Reshaping a nanobody against a GYD domain protein

The target is a GYD domain-containing protein from Actinomycetota, and the sequence here may be just one domain of it. The site spans a helix rich in charged residues and the neighboring strand, with hydrophobic side chains between them. The binder is a nanobody of 113 residues.

Target: MFTYVGLVRLTEEGQGKLHEAPTYLEKIGKIIEEEGGILEDVYAVMGPWDFFAIVKYPDNETAFRVLARIGMLEVVKTETFPAEKVDVFFKALV

Starting binder: EVQLVESGGGVVQPGGSLRLSCVASRILVSLRNMAWYRQTPGNQRDWLATIYRSFIDLYADSVKGRFTVSRDNAKNTVYLQMNSLRPEDTALYYCRDQKEEYWGQGTLVTVSS

Computed backbone of the complex, before any changes:
């Protein structure tokens, strides 16, 4: 399992349905779990993004498949980054 | 080493109910996202439900409205309440700590008349 960080914001269409936002997060979480990913943590954040998530996927193919399914909802935009614990990063500098 | 022990499986008639238990050791279920899966012979494990520490509980469409996940922190146990059971619910049921990559022995549920 590989760690990814996801930044999520509502589109104009998603903002027009703001009172339905908990339903959209539920749908996104189901997509992640159905595809074999793990939704580890999710936060509401301030700034240009609305939510921040830590997720795990077995491979990039799964990550892209999840992102495609989330995109088809047409209520959010995302940016997704592979990520690793900082101690792993420092070990690589040796 | 984390260990998860599933129990509560058995034979029930269609429309019946069962409550499965998952007792954890060396972790606190209150601090983890815990999930239930099931597996039929020759198939991969299917995700059923997740109880999150800081998010709403999620359910697969096939079980939503019939199954309920919960936890008892004092007993360090996660439960799966299964109602309105159907023959297609016959499977080996597993719990999982989302942070760990191992599976318990599972508990068998058979729904037949």
């Amino acid at each position: 399992m590989f760690t990814y960080v996801g930044l999520v914001r509502l589109t104009e269409e998603g903002q027009g349905k703001l009172h339905e936002a908990p339903t959209y997060l539920e749908k996104i979480g189901k997509i992640i779990e159905e595809e074999g990913g793990i939704l580890e943590d999710v936060y509401a954040v301030m700034g240009p993004w609305d939510f921040f998530a830590i997720v795990k996927y077995p491979d990039n193919e799964t990550a892209f498949r999840v992102l495609a399914r989330i995109g088809m909802l047409e209520v959010v935009k995302t940016e997704t980054f592979p990520a690793e614990k900082v101690d792993v990063f420092f070990k690589a500098l040796v | 080493e984390v260990q998860l022990v599933e129990s509560g499986g058995g034979v029930v008639q269609p429309g019946g109910s069962l409550r499965l238990s998952c007792v954890a050791s060396r972790i606190l279920v209150s601090l983890r996202n815990m999930a239930w899966y099931r597996q039929t012979p020759g198939n991969q494990r299917d995700w059923l439900a997740t109880i999150y520490r800081s998010f709403i509980d999620l359910y697969a469409d096939s079980v939503k409205g019939r199954f309920t996940v919960s936890r008892d922190n004092a007993k360090n146990t996660v439960y799966l309440q299964m109602n309105s059971l159907r023959p297609e619910d016959t499977a080996l049921y597993y719990c999982r700590d989302q942070k760990e990559e191992y599976w318990g022995q599972g508990t068998l549920v058979t729904v037949s008349s």

Residues are numbered sequentially along each chain, not by an antibody scheme. The target's helix presents L25, E26, G29, K30, E33 and E34, and its strand runs from I38 to V42. All structures and effects below are model predictions, plausible but untested by experiment. Every swap is made in the binder and judged against the reference, the best design up to that point.

Trial 1. In CDR2, F55 rests against target L25, L39 and V42. What follows from F to Q at position 55? Result: The swap is computed to be strongly unfavorable, and the model no longer places the binder reliably. A polar amide is probably a poor substitute for an aromatic ring on this hydrophobic patch.

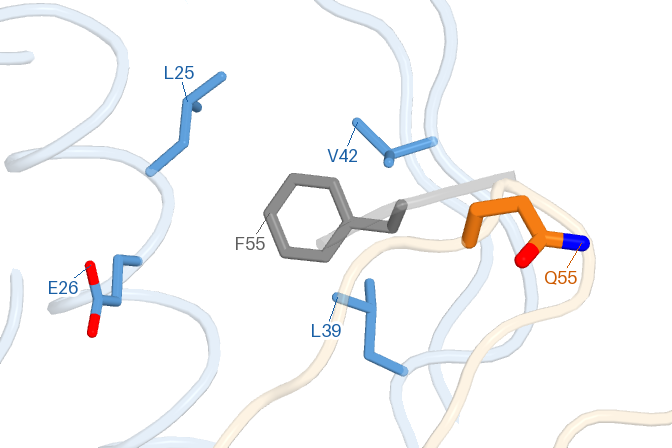
F to Q at position 55, overlaid on the earlier pose near target L25, L39 and V42, with the old side chain gray, the new one orange and target residues blue. Dashes in these pictures mark polar contacts in a single prediction; the description keeps to bonds found in a majority of the models.

Trial 2. Q98, in CDR3, hydrogen-bonds to target E33 and lies against I38. How does Q to W at position 98 fare? Result: The variant is predicted to bind far more weakly, with no dependable binding mode. The rigid indole likely cannot reproduce the amide's hydrogen bond and may crowd the strand.

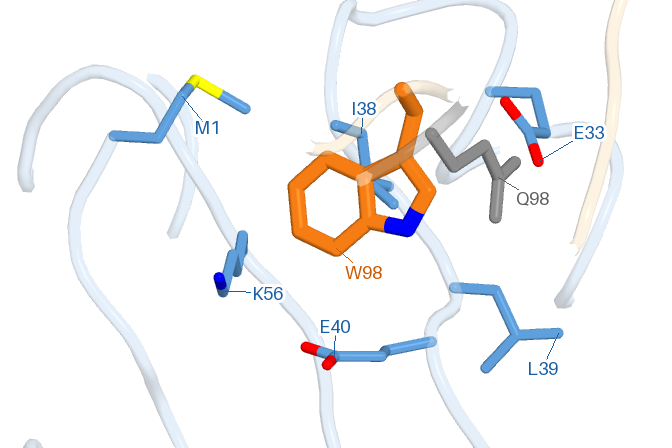
Q to W at position 98, overlaid on the earlier pose near target E33, I38 and L39.

Trial 3. T50, in CDR2, also hydrogen-bonds to target E33. What is the effect of T to N at position 50? Result: It is computed to be highly unfavorable, leaving the binder's placement uncertain. Asparagine can donate hydrogen bonds too, so the reach and direction of threonine's hydroxyl may be what counts.

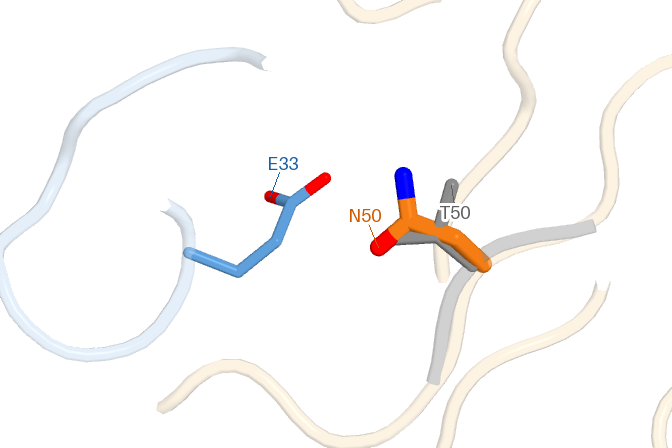
T to N at position 50, overlaid on the earlier pose beside target E33.

Trial 4. F to Y at position 55 adds a hydroxyl to the ring that touches target L25, L39 and V42. How does the interface respond? Result: Much weaker binding is predicted, and no reliable arrangement emerges. The patch may offer the hydroxyl neither room nor a polar partner.

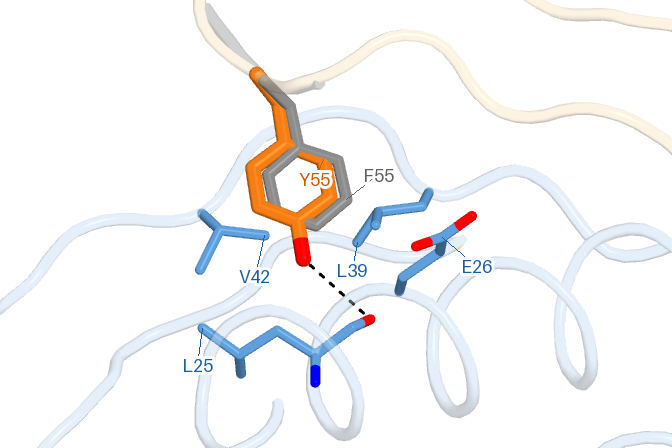
F to Y at position 55, with target L25, L39 and V42.

Trial 5. In CDR2, Y52 hydrogen-bonds to target E33 and leans on L39, while Y59 only grazes target K30. What do Y to S at position 52 and Y to H at position 59 do together? Result: The pair is computed to be very unfavorable, and the model cannot settle on a complex. Serine is probably too short for either job of Y52, though the two swaps are not separated.

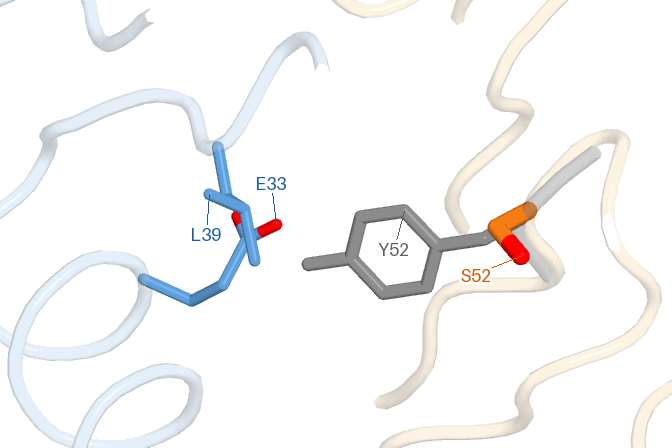
Y to S at position 52, overlaid on the earlier pose near target E33 and L39.

Trial 6. L31, in CDR1, makes no lasting contact with the target. What comes of L to S at position 31? Result: The variant is predicted to bind more tightly and becomes the reference. S31 has no stable contact either, so direct contacts do not explain the gain. An effect on the loop's shape is possible.

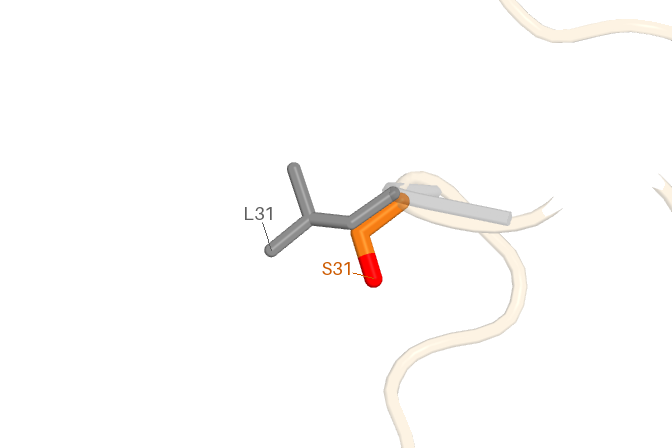
L to S at position 31, with no target residue near enough to draw.

Trial 7. L58, in CDR2, lies against the target helix at E26 and G29. How does L to R at position 58 compare? Result: The swap is computed to be strongly unfavorable, and the binder loses its defined placement. Arginine might pair with E26, but the flat surface at G29 seems to suit a compact nonpolar group, and target K30 could repel it.

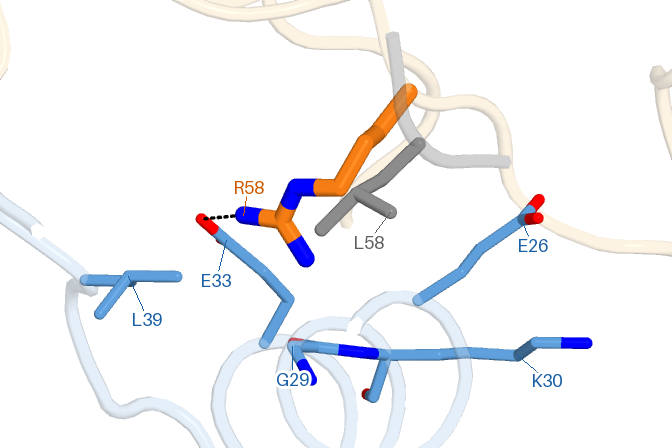
L to R at position 58, with target E26, G29, K30 and E33.

Trial 8. N33, in CDR1, hydrogen-bonds to the backbone of target E40. What happens with N to R at position 33? Result: Binding is predicted to be far weaker, with no trustworthy complex. Despite the acidic residues nearby, arginine is likely too long for a close approach to the strand's backbone.

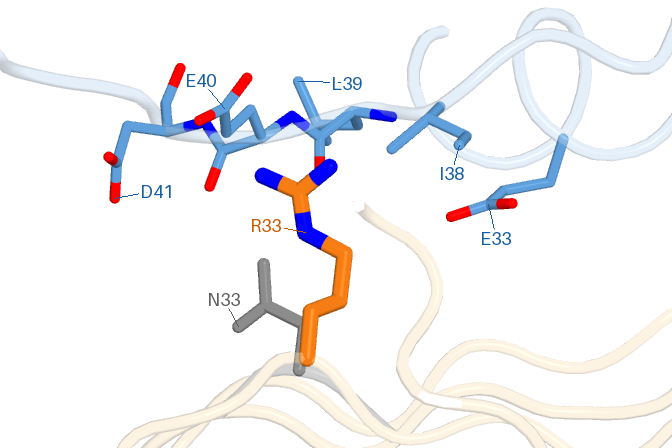
N to R at position 33, overlaid on the earlier pose near target L39, E40 and D41.

Trial 9. In CDR2, I56 touches target E26, and L58 touches E26 and G29. How do I to D at position 56 and L to F at position 58 combine? Result: Together they are computed to be unfavorable. F58 covers target L25, E26 and G29, but D56 makes no lasting contact. Binder S54 gains a hydrogen bond to target D41, while T50 loses its bond to E33. Repulsion between D56 and E26, or a shift forced by the larger ring, could be responsible.

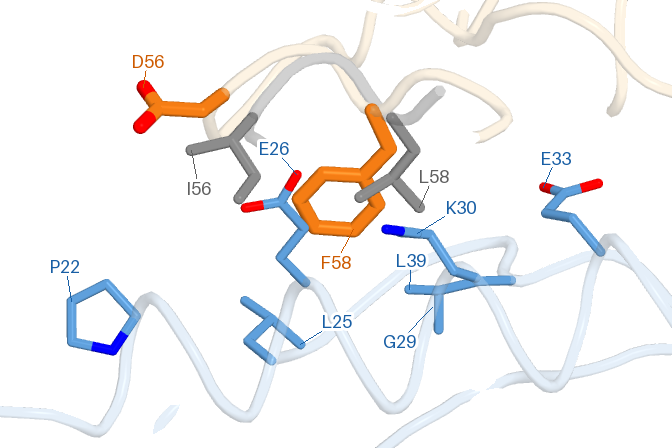
I to D at position 56 and L to F at position 58, with target L25, E26, G29 and E33.

Trial 10. In the present reference, F55 contacts target L25 and L39, and L58 contacts E26 and G29. What about F to Y at position 55 with L to F at position 58? Result: This variant is predicted to bind much more weakly, and its position on the target is unresolved. Y55 alone did likewise in trial 4, so it may suffice to explain the loss.

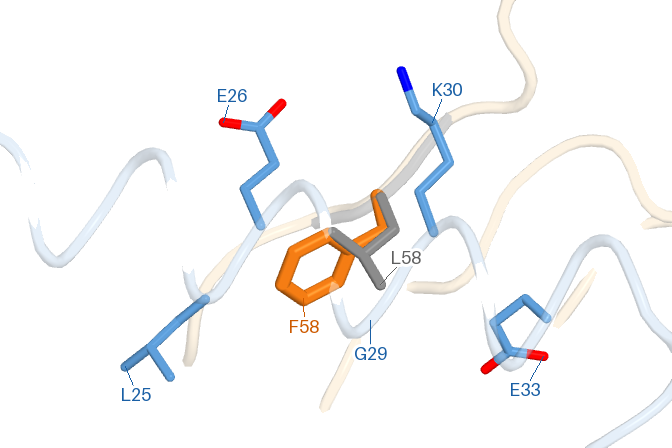
L to F at position 58, overlaid on the earlier pose near target L25, E26 and G29.

Trial 11. Y59 just brushes target K30. What does Y to Q at position 59 do? Result: The swap is computed to be about neutral, and the reference stands. Q59 remains at the fringe of K30, suggesting that the ring contributes little. Binder K64 now sits near the similarly charged K30.

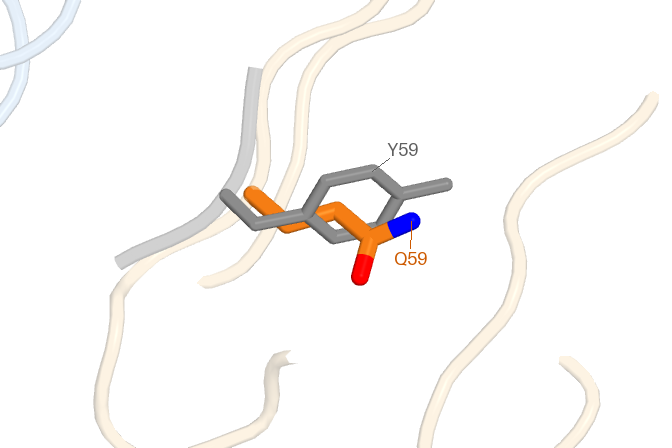
Y to Q at position 59, with no target residue near enough to draw.

Trial 12. L58 meets target E26 and G29, and Y59 skims K30. How do L to S at position 58 and Y to R at position 59 fare? Result: Weaker binding is predicted. S58 hydrogen-bonds to the backbone of E26, and R59 stays peripheral. Despite new contacts by binder I56 and D61, Y52 loses its bond to target E33, F55 leaves L25 and framework W47 leaves E34. One new hydrogen bond probably cannot replace leucine's packing, although R59 may share the blame.

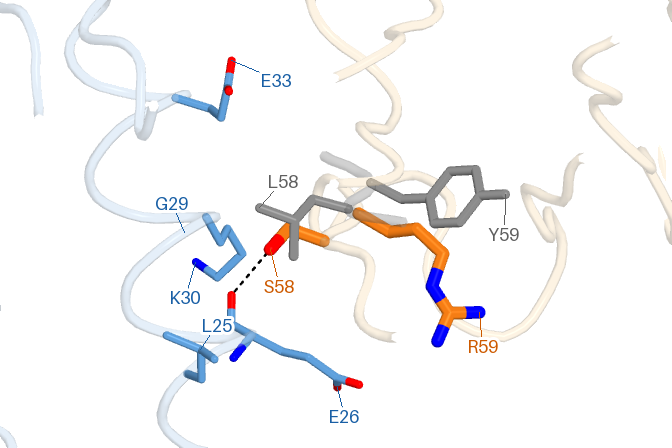
L to S at position 58 and Y to R at position 59, with target E26, G29 and K30.

Trial 13. Y to L at position 59 puts an aliphatic group where the ring hardly reaches target K30. What is the outcome? Result: Predicted binding is essentially unchanged, so the swap is not kept. L59 is equally marginal, while F55 regains target V42 and binder K64 approaches K30. With Q and L both tolerated, this position appears permissive.

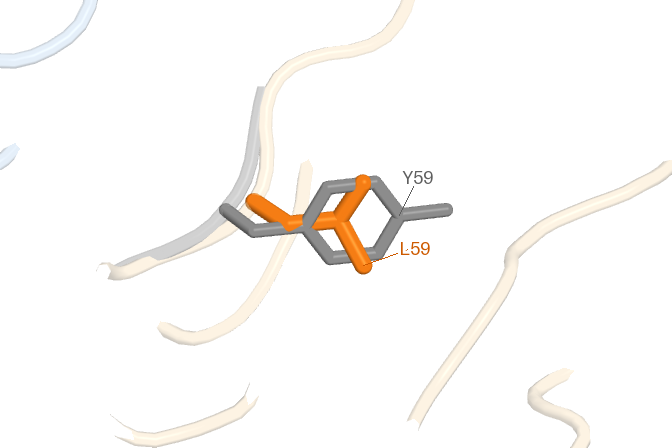
Y to L at position 59, with no target residue near enough to draw.

Trial 14. T50 hydrogen-bonds to target E33, and R53, in CDR2, forms a salt bridge with target D41. What follows from T to P at position 50 with R to K at position 53? Result: The combination is computed to be highly unfavorable, and no convincing complex forms. Proline removes the hydroxyl and may distort the binder's backbone, whereas lysine keeps the charge. P50 is thus the likelier cause, but it is not tested alone.

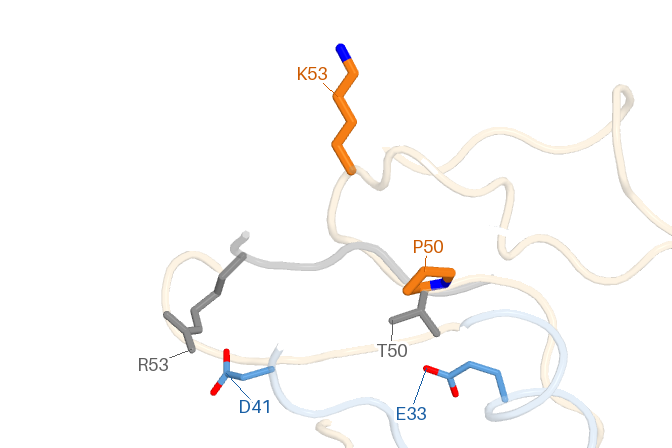
T to P at position 50 and R to K at position 53, overlaid on the earlier pose near target E33 and D41.

Trial 15. I56 rests against target E26. What is the effect of I to P at position 56? Result: The swap is computed to be favorable and joins S31 in the new reference. P56 keeps the E26 contact, F55 adds target E26 and V42, and binder E101 reaches target M1, although K64 loses its salt bridge to E26. Proline may stiffen the CDR2 turn in a shape that seats F55 well.

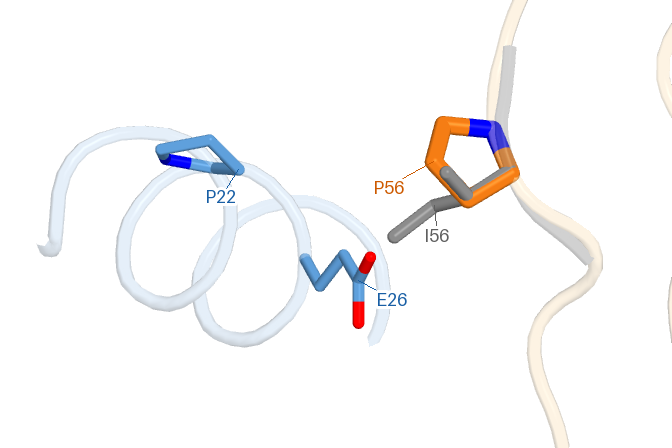
I to P at position 56, with target P22 and E26.

Trial 16. F55 now spans target L25, E26, L39 and V42. How does F to V at position 55 compare? Result: The variant is predicted to bind far more weakly. V55 holds no stable contact, and P56 comes away from E26. Valine is hydrophobic but apparently too short to reach the patch.

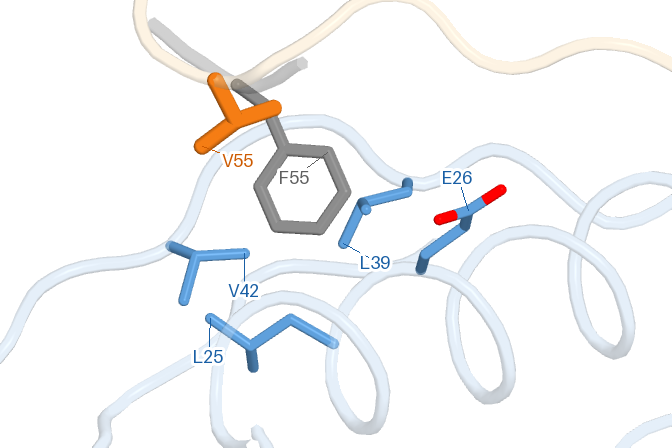
F to V at position 55, with target L25, E26, L39 and V42.

Trial 17. L58 still covers target E26 and G29. What comes of L to Q at position 58? Result: The model cannot dock this variant with confidence, and the swap is computed to be very unfavorable. Glutamine is uncharged and close to leucine in size, so the loss points to a need for nonpolar surface here.

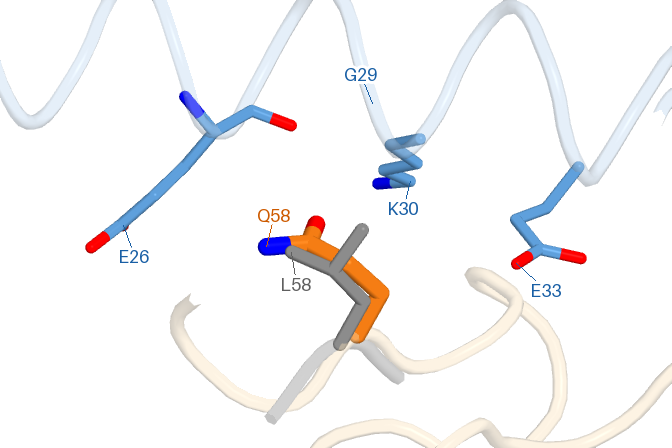
L to Q at position 58, with target E26, G29, K30 and E33.

Trial 18. R53 forms a salt bridge with target D41, while E100, in CDR3, has no lasting target contact. What do R to K at position 53 and E to D at position 100 do together? Result: Tighter binding is predicted, and both swaps enter the reference. K53 only grazes D41 and D100 stays clear of the target, but binder E101 gains a salt bridge with target K56. A small adjustment of CDR3 may be the reason, though neither swap can be credited alone.

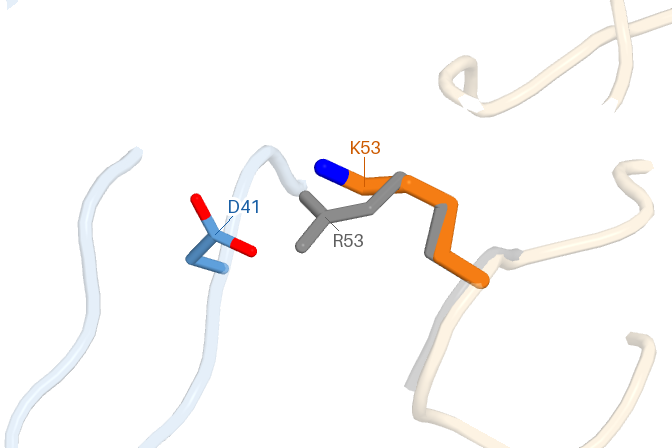
R to K at position 53, beside target D41.

Trial 19. In this updated reference, F55 again touches target L25, E26, L39 and V42. How does F to V at position 55 fare here? Result: Once more it is computed to be strongly unfavorable. V55 fails to engage, P56 leaves target E26 and Q98 loses its bond to E33. A restored salt bridge from K64 to E26 does not compensate, which suggests that the ring helps hold the wider interface in place.

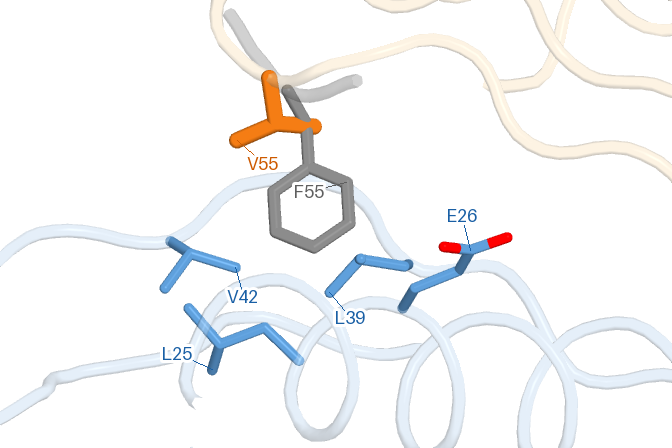
F to V at position 55, shown with target L25, E26, L39 and V42.

The best design overall comes from trial 18 and carries S31, K53, P56 and D100. It is predicted to bind much more tightly than the starting binder, though confidence in its modelled interface is only moderate.

Final binder: EVQLVESGGGVVQPGGSLRLSCVASRILVSSRNMAWYRQTPGNQRDWLATIYKSFPDLYADSVKGRFTVSRDNAKNTVYLQMNSLRPEDTALYYCRDQKDEYWGQGTLVTVSS

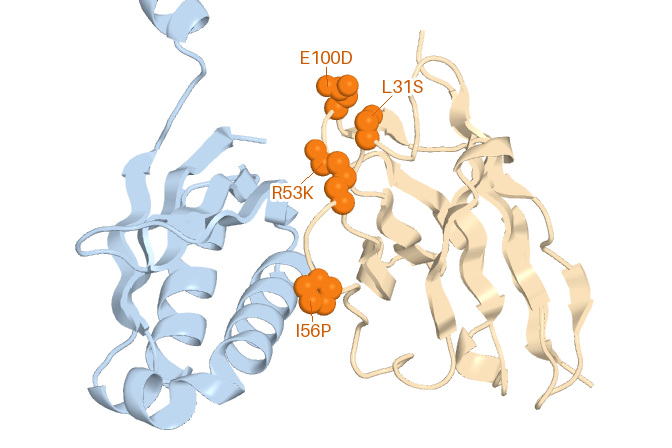
The final complex, with the target pale blue, the binder pale orange and the side chains that differ from the start as orange spheres.

Against this target, the predictions favor two nonpolar anchors: phenylalanine at binder position 55, over target L25, L39 and V42, and leucine at 58, against the helix at E26 and G29. Proline at 56 appears to support them. Target E33 is the polar hub, accepting hydrogen bonds from binder T50, Y52 and Q98, while a short amide at binder position 33 reaches the backbone of target L39 and E40. Around this core, binder W47 lies against the helix, D61 pairs with target K30 despite the nearby negative charge of E34, and E101 pairs with target K56.

The predictions argue against smaller or more polar residues at 55, polar or charged ones at 58, bulky replacements at 33 and 98, and disturbing the hydrogen bonds to target E33. Position 59 has latitude, and the changes they favor lie beside the main contacts or away from the target, leaving the anchors intact.